# Design review: a nanobody against ribosomal protein bS6

The target was small ribosomal subunit protein bS6 from the PVC group of bacteria, and the binder was a nanobody of 120 residues.

Target sequence: MRRYEAMVIFPGEMDTEQLNAAVEAVRKEVEAAGGTVDNVTRMGKRTFARILQSPRKLAEGYYVLYELRLDPAKVDALRGRLALRDEVYRVQIVRIEEREQAAGSVRSKDEPGEAVGAEADKR

Starting binder sequence: QVQLQESGGGLVQPGGSLRLSCTASESSALIYVMGWYRQISGKERELVARIILESGNPDYSDSVKGRFTITRDNTKNTVYLQMNSLKRGDTAVYYCNARIVDDFTTEDIWGQGTQVTVSS

Computed backbone of the complex, before any changes:
Amino acid sequence: MRRYEAMVIFPGEMDTEQLNAAVEAVRKEVEAAGGTVDNVTRMGKRTFARILQSPRKLAEGYYVLYELRLDPAKVDALRGRLALRDEVYRVQIVRIEEREQAAGSVRSKDEPGEAVGAEADKR
Amino acid sequence: QVQLQESGGGLVQPGGSLRLSCTASESSALIYVMGWYRQISGKERELVARIILESGNPDYSDSVKGRFTITRDNTKNTVYLQMNSLKRGDTAVYYCNARIVDDFTTEDIWGQGTQVTVSS
């Protein structure tokens, strides 16, 4: 079990009841994957800078942060299940690094369990 | 891109106190957690403290719990690390870290590092 953050974006057009149900559905997906949700923080509705490139041309999304514990082997499956849900616009799962590995390592931000340092690629 | 401005390091005696600060530049990206890692000479960089900016919920490593306090001032995009009861083992370079979302991409942003030296 390792600690992760999942940033989940829901469509900004949802009403309160839809959003509450969607937030809980994601929690249940984490639990179904054998994980534990330690905290859920709603970051509020935000306007996208790149609206014209978003699916359905959504202007806004609700950003919700999940702090969770999960077996690293289950993270890709969880990400896939969340991404397939109609109410999940975007999901990103990143590890909370307790220790960082040697400088020079570069990994996708979608990769579970990777240590990321200030020495990340300069692209 | 988000840039981090750090301050507050220095030399202090064992048992003393220091306060670090870290300010994130203005950006359209959502900065959702900020904190510090430290690198003790000869060791891997390790988490010290983090705070979720929206909730104010902090997280501490066991080695600093009860001695260090992380707080935020969201009006200034700034976090503070109050370090009390400092020990020689706290000597390290302290790096501010911010985790951000730029529309849809999560990134880690790092400061330049601040030396803290605890010495008699």

Both chains are numbered sequentially, so binder positions do not follow an antibody numbering scheme. All structures and all changes in binding were computed; nothing here was measured. Each design was built on the parent, meaning the best design so far, and compared with it.

The site was a strand surface on the target with loops at its edge. Its middle was greasy, with Met7, Ile9, Met43, Tyr63, Leu65 and Val94. Charges surrounded this: Arg3, Glu5, Arg46, Glu67 and Arg90. Phe48 and Ala49 lay in one loop, and Ile96 to Glu100 in another.

In the starting model, the binder's CDR1 placed Leu30 and Tyr32 over the greasy middle. In CDR2, Arg50 and Asp59 paired with the target's Glu5 and Arg3. CDR3 brought Arg99 to Glu5, Val101 to Met7 and Tyr63, and Phe104 to Phe48, Tyr89 and Arg90. Framework residues 45 and 47 met the 98–100 loop backbone to backbone.

## 1. Edits at 29, 32, 103 and 107

Carrying p.Ala29Asp and p.Tyr32Arg in CDR1 with p.Asp103Tyr and p.Glu107Trp in CDR3, the binder was, in relation to the parent, greatly impaired in predicted binding. The parent stayed as it was.

Before the edits, binder Tyr32 hydrogen-bonded to the target's Glu5 and lay against Met7, Met43 and Leu65. The side chain of Asp103 held the backbone of Ala49 and Arg50 in the target's loop. Ala29 only grazed Arg46, and Glu107 had no lasting contact. The edited complex had no reliable modelled placement, so its new contacts cannot be read. Losing the acid at 103, which had hydrogen-bonded to that loop, may have contributed, but the four edits were not separated.

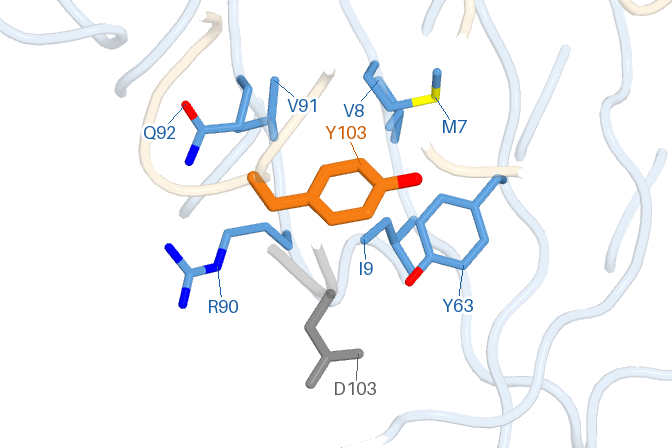
Close-up of p.Asp103Tyr laid onto the earlier design's pose, with the old side chain gray, the new one orange and target residues including Tyr63, Arg90 and Gln92 blue. These views use one predicted model apiece and draw its polar contacts as dashes; the text goes by what most predictions agree on, which may be fewer bonds.

## 2. Edit at 101

In terms of binding the target, p.Val101Met in CDR3 presumably made the binder superior to the parent, and it became the new parent.

Val101 had touched the target's Met7 and Tyr63. Met101 kept both and added Gln92, while neighboring Phe104 gained Ile9. There were costs: Leu30 and Tyr32 lost Met43, and Asp103 lost Phe48. The likely reason for the gain is length, since methionine is greasy like valine but reaches further.

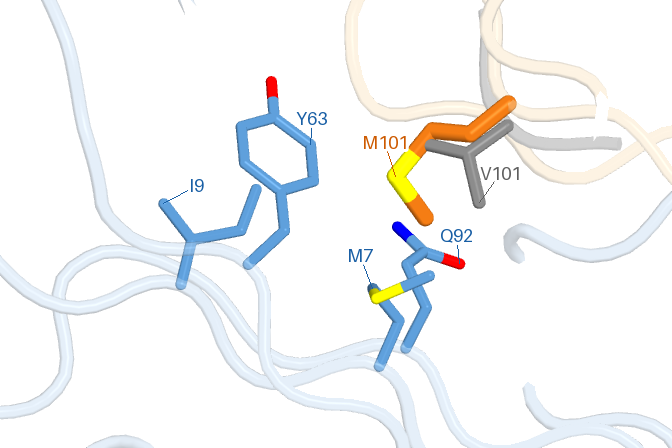
Close-up of p.Val101Met with the target's Met7, Ile9, Tyr63 and Gln92.

## 3. Edits at 32, 33, 52 and 59

Tagged p.Tyr32Thr, p.Val33Gly, p.Ile52Leu and p.Asp59Glu, the binder was predicted to bind the target far less readily. The parent was kept.

In CDR1, Thr32 touched only the target's Leu65, having lost Met7 and the hydrogen bond to Glu5; Gly33 lost the faint contact Val33 had made. In CDR2, Leu52 still lay against Leu65 and Glu67, and Glu59 still paired with Arg3. The pose shifted, and Met101 lost Tyr63 and Gln92. Threonine is probably too small to do tyrosine's work at 32, though the bundle leaves that unproven.

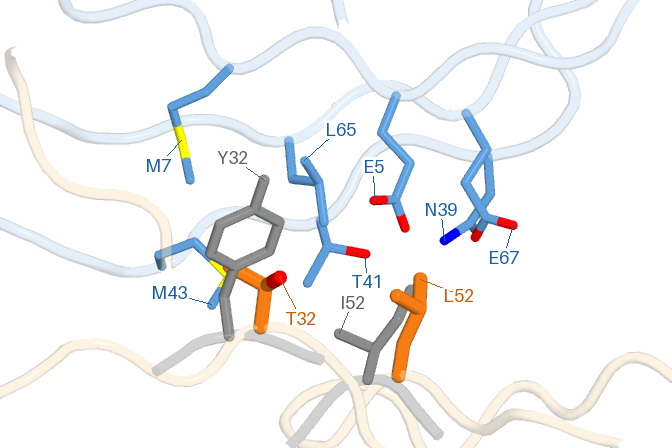
Close-up of p.Tyr32Thr and p.Ile52Leu with target residues including Glu5, Met7, Met43 and Leu65.

## 4. Edits at 55, 101, 102 and 106

Per the model, p.Ser55Asp in CDR2 with p.Met101Phe, p.Asp102Glu and p.Thr106Asn in CDR3 probably impaired recognition of the target severely. The parent did not change.

In the parent, Met101 covered the target's Met7, Tyr63 and Gln92, and Thr106 lay against Val94. Ser55 only brushed Thr41, and Asp102 touched nothing consistently. The model gave no trustworthy placement afterwards, so individual losses cannot be traced. One possibility is that the bulkier, stiffer ring of phenylalanine fitted poorly where methionine had lain.

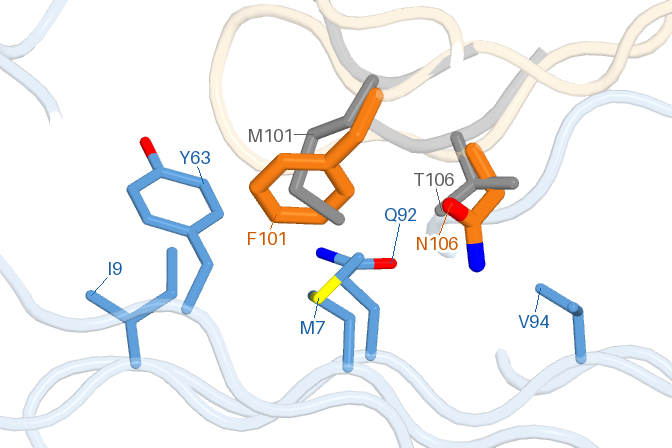
Close-up of p.Met101Phe and p.Thr106Asn laid onto the earlier design's pose, with the target's Met7, Ile9, Tyr63, Gln92 and Val94.

## 5. Edit at 106

Carrying p.Thr106Pro in CDR3, the binder was, in relation to the parent, about unchanged in predicted binding, and the parent was retained.

Thr106 had lain against the target's Val94; Pro106 kept that contact and added Gln92. The pose shifted slightly in the binder's favor elsewhere, with Leu30 and Tyr32 regaining Met43 and Asp103 regaining Phe48. The contacts do not explain why these gains brought no predicted benefit.

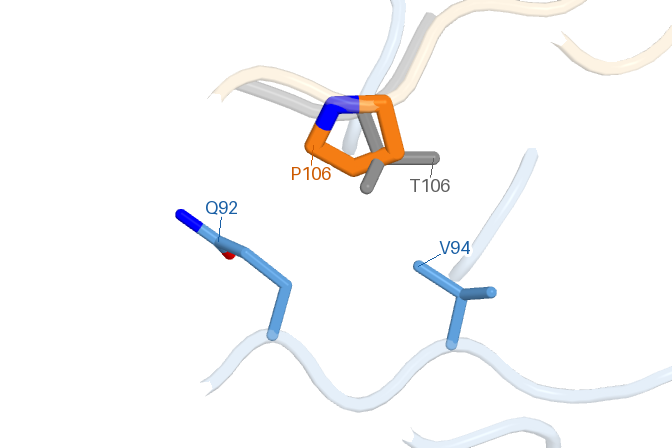
Close-up of p.Thr106Pro with the target's Gln92 and Val94.

## 6. Edits at 54, 57, 102 and 106

In terms of binding the target, p.Glu54Gln and p.Asn57Arg in CDR2 with p.Asp102Glu and p.Thr106Pro in CDR3 presumably made the binder superior to the parent. All four were carried forward.

Asn57 had only grazed the target's Asn39 and Glu67; Arg57 lay against Asn39 and formed a salt bridge with Glu67. Gln54 kept Met43 but gave up Thr41. Residue 102 remained without a steady contact, and Pro106 again touched Gln92 and Val94. Arg99 lost its contacts with Val94 and the backbone of Arg95. Since p.Thr106Pro alone had made little difference, the gain probably needed the other edits, and the new opposite-charge pair at 57 is the plainest candidate.

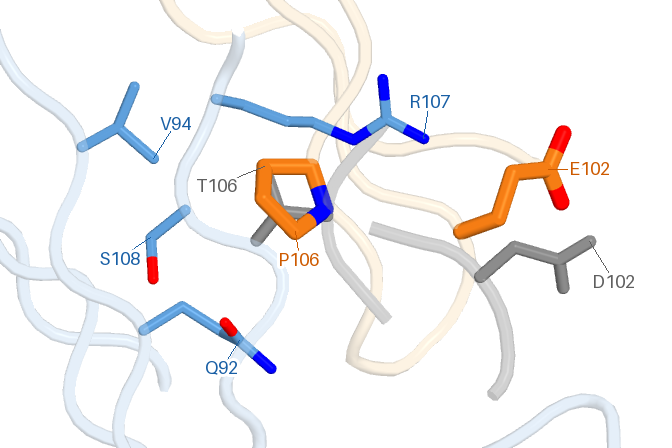
Close-up of p.Thr106Pro and p.Asp102Glu with the target's Gln92, Val94, Arg107 and Ser108.

## 7. Edit at 28

Tagged p.Ser28Thr, the binder was predicted to bind the target about as before, and the parent stood.

Position 28, in CDR1, met the target's Arg46 through its own backbone, and that hydrogen bond remained. The side chain was not part of the contact, which probably explains why an extra methyl group mattered little.

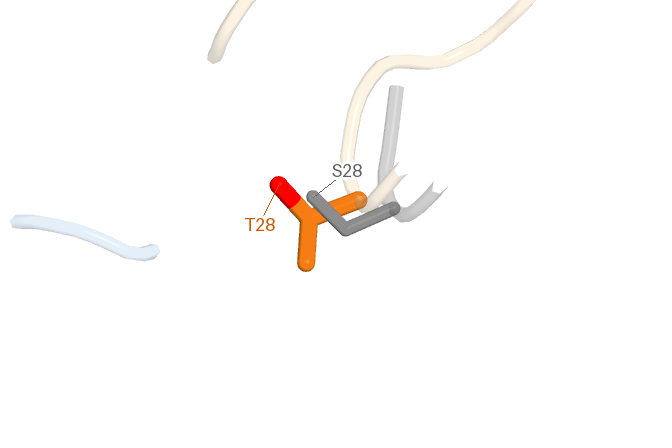
Close-up of p.Ser28Thr, where no target residue is close enough to be drawn.

## 8. Edit at 104

Per the model, p.Phe104Leu in CDR3 probably impaired recognition of the target. The parent was kept.

Phe104 had lain against the target's Ile9, Phe48, Tyr89 and Arg90, while its backbone hydrogen-bonded to Gln92. Leu104 kept Phe48, Arg90 and the backbone bond but lost Ile9 and Tyr89. The pose shifted, Met101 lost Gln92, and Asp103 lost Phe48 and Ala49. Leucine, smaller and without an aromatic ring, probably covered this patch less well.

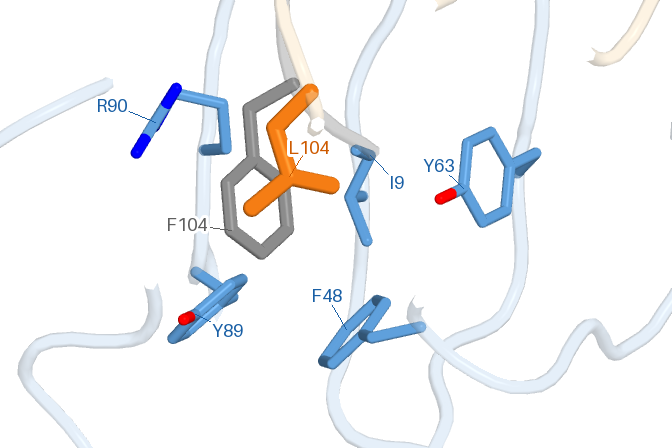
Close-up of p.Phe104Leu, with the old binder laid onto the new pose, and the target's Ile9, Phe48, Tyr63, Tyr89 and Arg90.

## 9. Edit at 30

Carrying p.Leu30Pro in CDR1, the binder was, in relation to the parent, greatly impaired in predicted binding. The parent remained.

Leu30 had covered the target's Met43, Arg46 and Tyr63; Pro30 kept only Arg46. The pose shifted, costing Ser28 its backbone bond to Arg46 and Tyr37 its bond to the backbone of Glu97. Tyr32 gained a hydrogen bond to Glu5 and Asp103 a salt bridge with Arg50, evidently without compensating. Proline's rigidity probably disturbed the loop as well as shrinking the contact.

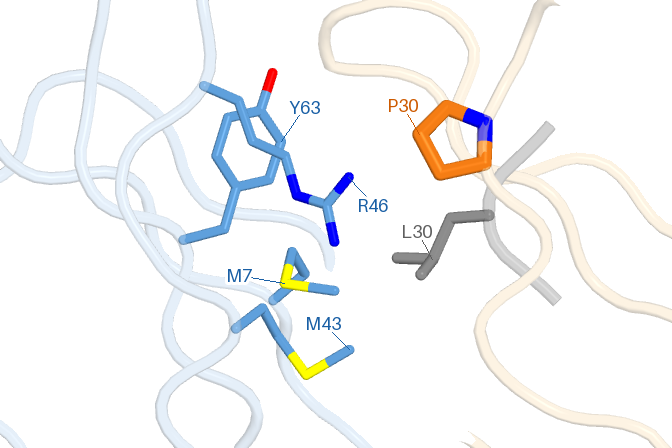
Close-up of p.Leu30Pro with the target's Met7, Met43, Arg46 and Tyr63.

## 10. Edit at 55

In terms of binding the target, p.Ser55Asn in CDR2 presumably made the binder roughly on par with the parent, which was retained.

Ser55 had only skimmed the target's Thr41, whereas Asn55 hydrogen-bonded to it. Arg99 regained its bond to the backbone of Arg95, but Tyr32 lost Met43. A polar contact at the margin may simply add little.

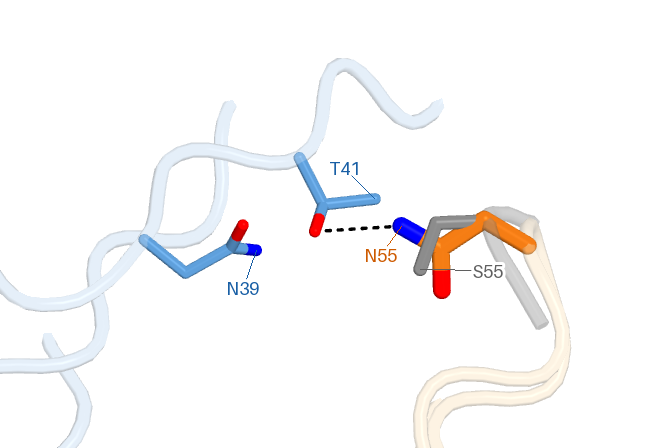
Close-up of p.Ser55Asn with the target's Asn39 and Thr41.

## 11. Edits at 28, 30, 55 and 108

Tagged p.Ser28Thr, p.Leu30Tyr, p.Ser55Asn and p.Asp108Asn, the binder was predicted to bind the target more readily. It became the parent.

Tyr30 lay against the target's Arg46 and Tyr63, giving up Met43. Thr28 lost its backbone bond to Arg46, Asn55 only skimmed Thr41, and residue 108 in CDR3 had no steady contact before or after. Elsewhere, Arg99 regained Val94 and the backbone of Arg95. The edits at 28 and 55 had each been close to neutral alone, so the gain probably came from 30, 108 or the combination. An aromatic ring at 30 suits a neighboring tyrosine and arginine, but this was not isolated.

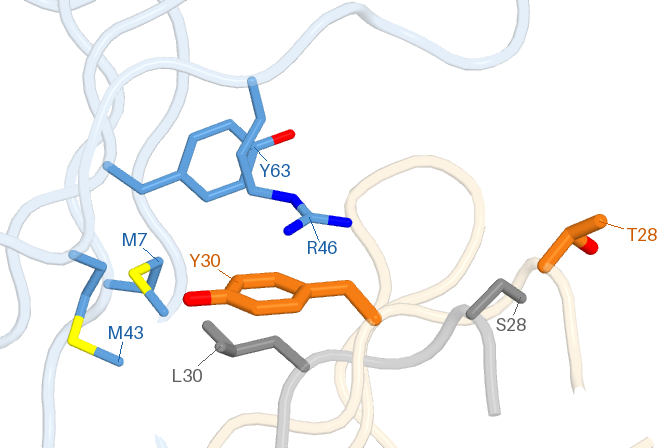
Close-up of p.Leu30Tyr and p.Ser28Thr with the target's Met7, Met43, Arg46 and Tyr63.

## 12. Edits at 30, 52, 99 and 106

Per the model, p.Tyr30Phe, p.Ile52Asp, p.Arg99Gln and p.Pro106Ile probably impaired recognition of the target severely. The parent was unchanged.

In the parent, CDR2's Ile52 lay against the target's Thr41, Met43 and Leu65. CDR3's Arg99 paired with Glu5, and Pro106 covered Gln92 and Val94. No dependable placement emerged for the edited complex. A likely contributor was the acid at 52, a poor match for Met43 and Leu65, though the other edits cannot be cleared.

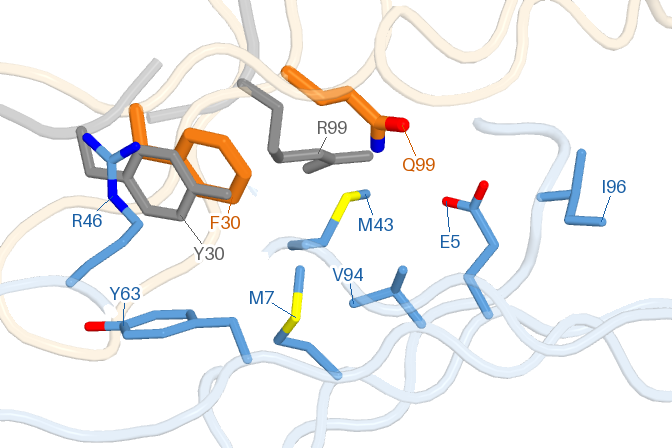
Close-up of p.Tyr30Phe and p.Arg99Gln with target residues including Glu5, Arg46, Tyr63 and Val94.

## 13. Edits at 32, 50, 57 and 59

Carrying p.Tyr32Phe in CDR1 with p.Arg50Thr, p.Arg57Tyr and p.Asp59Ile in CDR2, the binder was, in relation to the parent, greatly impaired in predicted binding. The parent stood.

Phe32 still covered the target's Met7 and picked up Met43. Salt bridges from 50 to Glu5, 57 to Glu67 and 59 to Arg3 all vanished. Tyr57 and Ile59 still touched those partners, but Thr50 barely reached Ile96. The pose shifted, and Tyr30 came away from Arg46 and Tyr63. Removing three charged partners together is the probable cause.

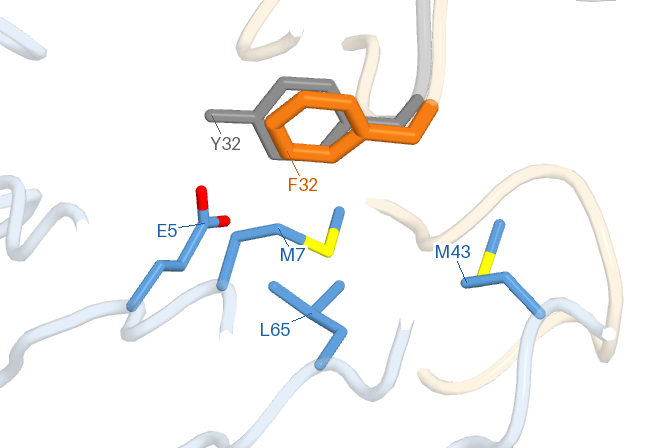
Close-up of p.Tyr32Phe with the target's Glu5, Met7, Met43 and Leu65.

## 14. Edits at 32, 99, 103 and 104

In terms of binding the target, p.Tyr32Glu in CDR1 with p.Arg99Tyr, p.Asp103Thr and p.Phe104Met in CDR3 presumably made the binder far inferior to the parent, which was kept.

The model placed the binder differently. Glu32 paired with the target's Arg46, and Tyr99 hydrogen-bonded to Glu5 and touched Met7. Thr103 made a backbone bond to Arg90. Met104 lost Phe104's whole greasy patch, keeping only a backbone bond, now to Gln53. Losing that aromatic anchor probably hurt, but the changed pose blurs any finer reading.

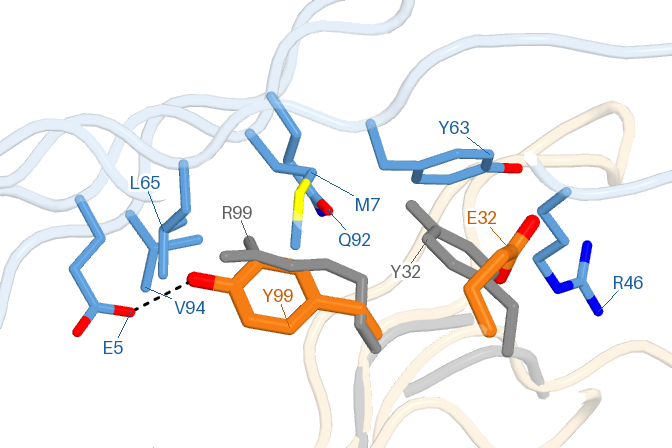
Close-up of p.Arg99Tyr and p.Tyr32Glu, with the old binder laid onto the new pose, and target residues including Glu5, Met7, Arg46 and Tyr63.

## 15. Edits at 50, 52, 104 and 106

Tagged p.Arg50Gly, p.Ile52Leu, p.Phe104Tyr and p.Pro106Tyr, the binder was predicted to bind the target far less readily. The parent did not change.

Gly50 touched nothing, ending the salt bridge with the target's Glu5. The binder's Leu52 kept Thr41 and Leu65 but lost Met43. Tyr104 moved to the target's own Leu52 and Arg90, without Ile9, Phe48, Tyr89 or the backbone bond to Gln92. Tyr106 kept only Val94. Asp103 gained bonds to the backbone of Ala49 and Arg50. The missing charge at 50 probably mattered, alongside the displaced ring at 104.

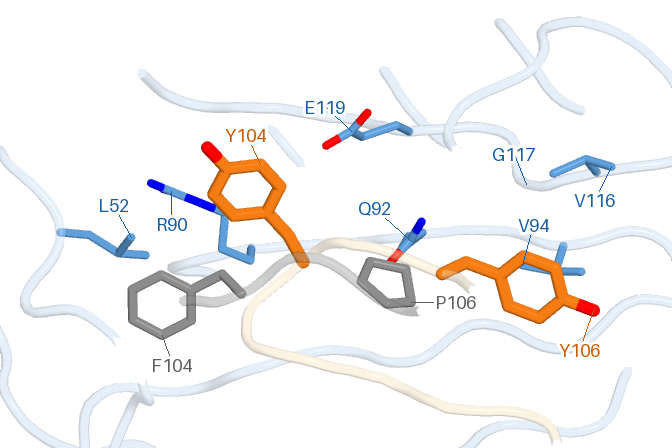
Close-up of p.Phe104Tyr and p.Pro106Tyr with target residues including Leu52, Arg90, Gln92 and Val94.

## 16. Edits at 32, 57, 59 and 108

Per the model, p.Tyr32Trp, p.Arg57Gln, p.Asp59Pro and p.Asn108Ala probably impaired recognition of the target severely. The parent stayed in place.

Tyr32 had covered the target's Met7 and Leu65, Arg57 had paired with Glu67, and Asp59 with Arg3. Residue 108 had no steady contact to lose. The model reached no convincing placement. Neither glutamine nor proline carries a charge, so losing both salt bridges is a reasonable, unisolated explanation.

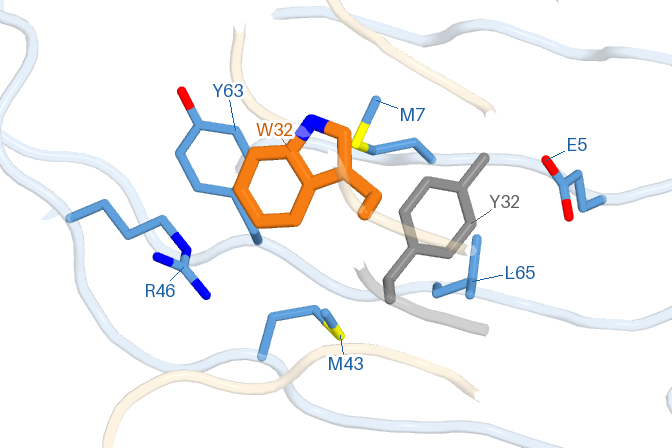
Close-up of p.Tyr32Trp with target residues including Glu5, Met7, Met43 and Leu65.

## The overall best and what this target wants

The best design overall was the parent set by the edits at 28, 30, 55 and 108, which also carried those at 54, 57, 101, 102 and 106. It was predicted to bind far better than the starting binder, with a confidently modelled interface.

Final binder sequence: QVQLQESGGGLVQPGGSLRLSCTASESTAYIYVMGWYRQISGKERELVARIILQNGRPDYSDSVKGRFTITRDNTKNTVYLQMNSLKRGDTAVYYCNARIMEDFTPENIWGQGTQVTVSS

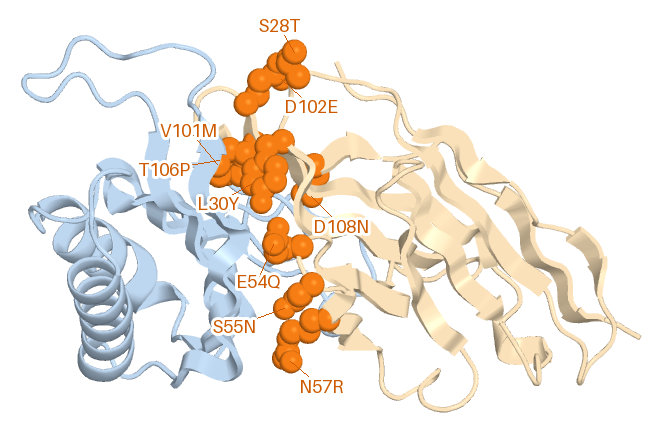
The whole final complex, with the target pale blue, the binder pale orange and the side chains that differ from the start shown as orange spheres.

The predictions favor an aromatic and greasy core flanked by matched charges. The clearest evidence is at 104: phenylalanine covered the target's Ile9, Phe48, Tyr89 and Arg90, and leucine alone was worse. Methionine and tyrosine there also failed, but in bundles. At 101, a long, flexible methionine beat valine directly; phenylalanine failed only in company. At 30, proline alone was strongly disfavored, while tyrosine arrived in a successful bundle. Tyrosine at 32 is best kept, since every bundle replacing it fared far worse, though none isolated it.

Around that core, the predictions favor arginine at 50 and 99 facing the target's Glu5, arginine at 57 facing Glu67, and aspartate at 59 facing Arg3. Bundles that removed these charges did badly. Glutamate at 59 kept its pairing in a bundle that also failed, so its own effect is unknown. Isoleucine at 52 is the safer choice: leucine and aspartate appeared only in failing bundles, and an acid there looks especially ill-suited.

Positions 28 and 55 tolerated threonine and asparagine, and 106 tolerated proline, each with little effect alone. They are poor places to look for large gains. The predictions advise against proline at 30, shrinking the ring at 104, and stripping several charges at once.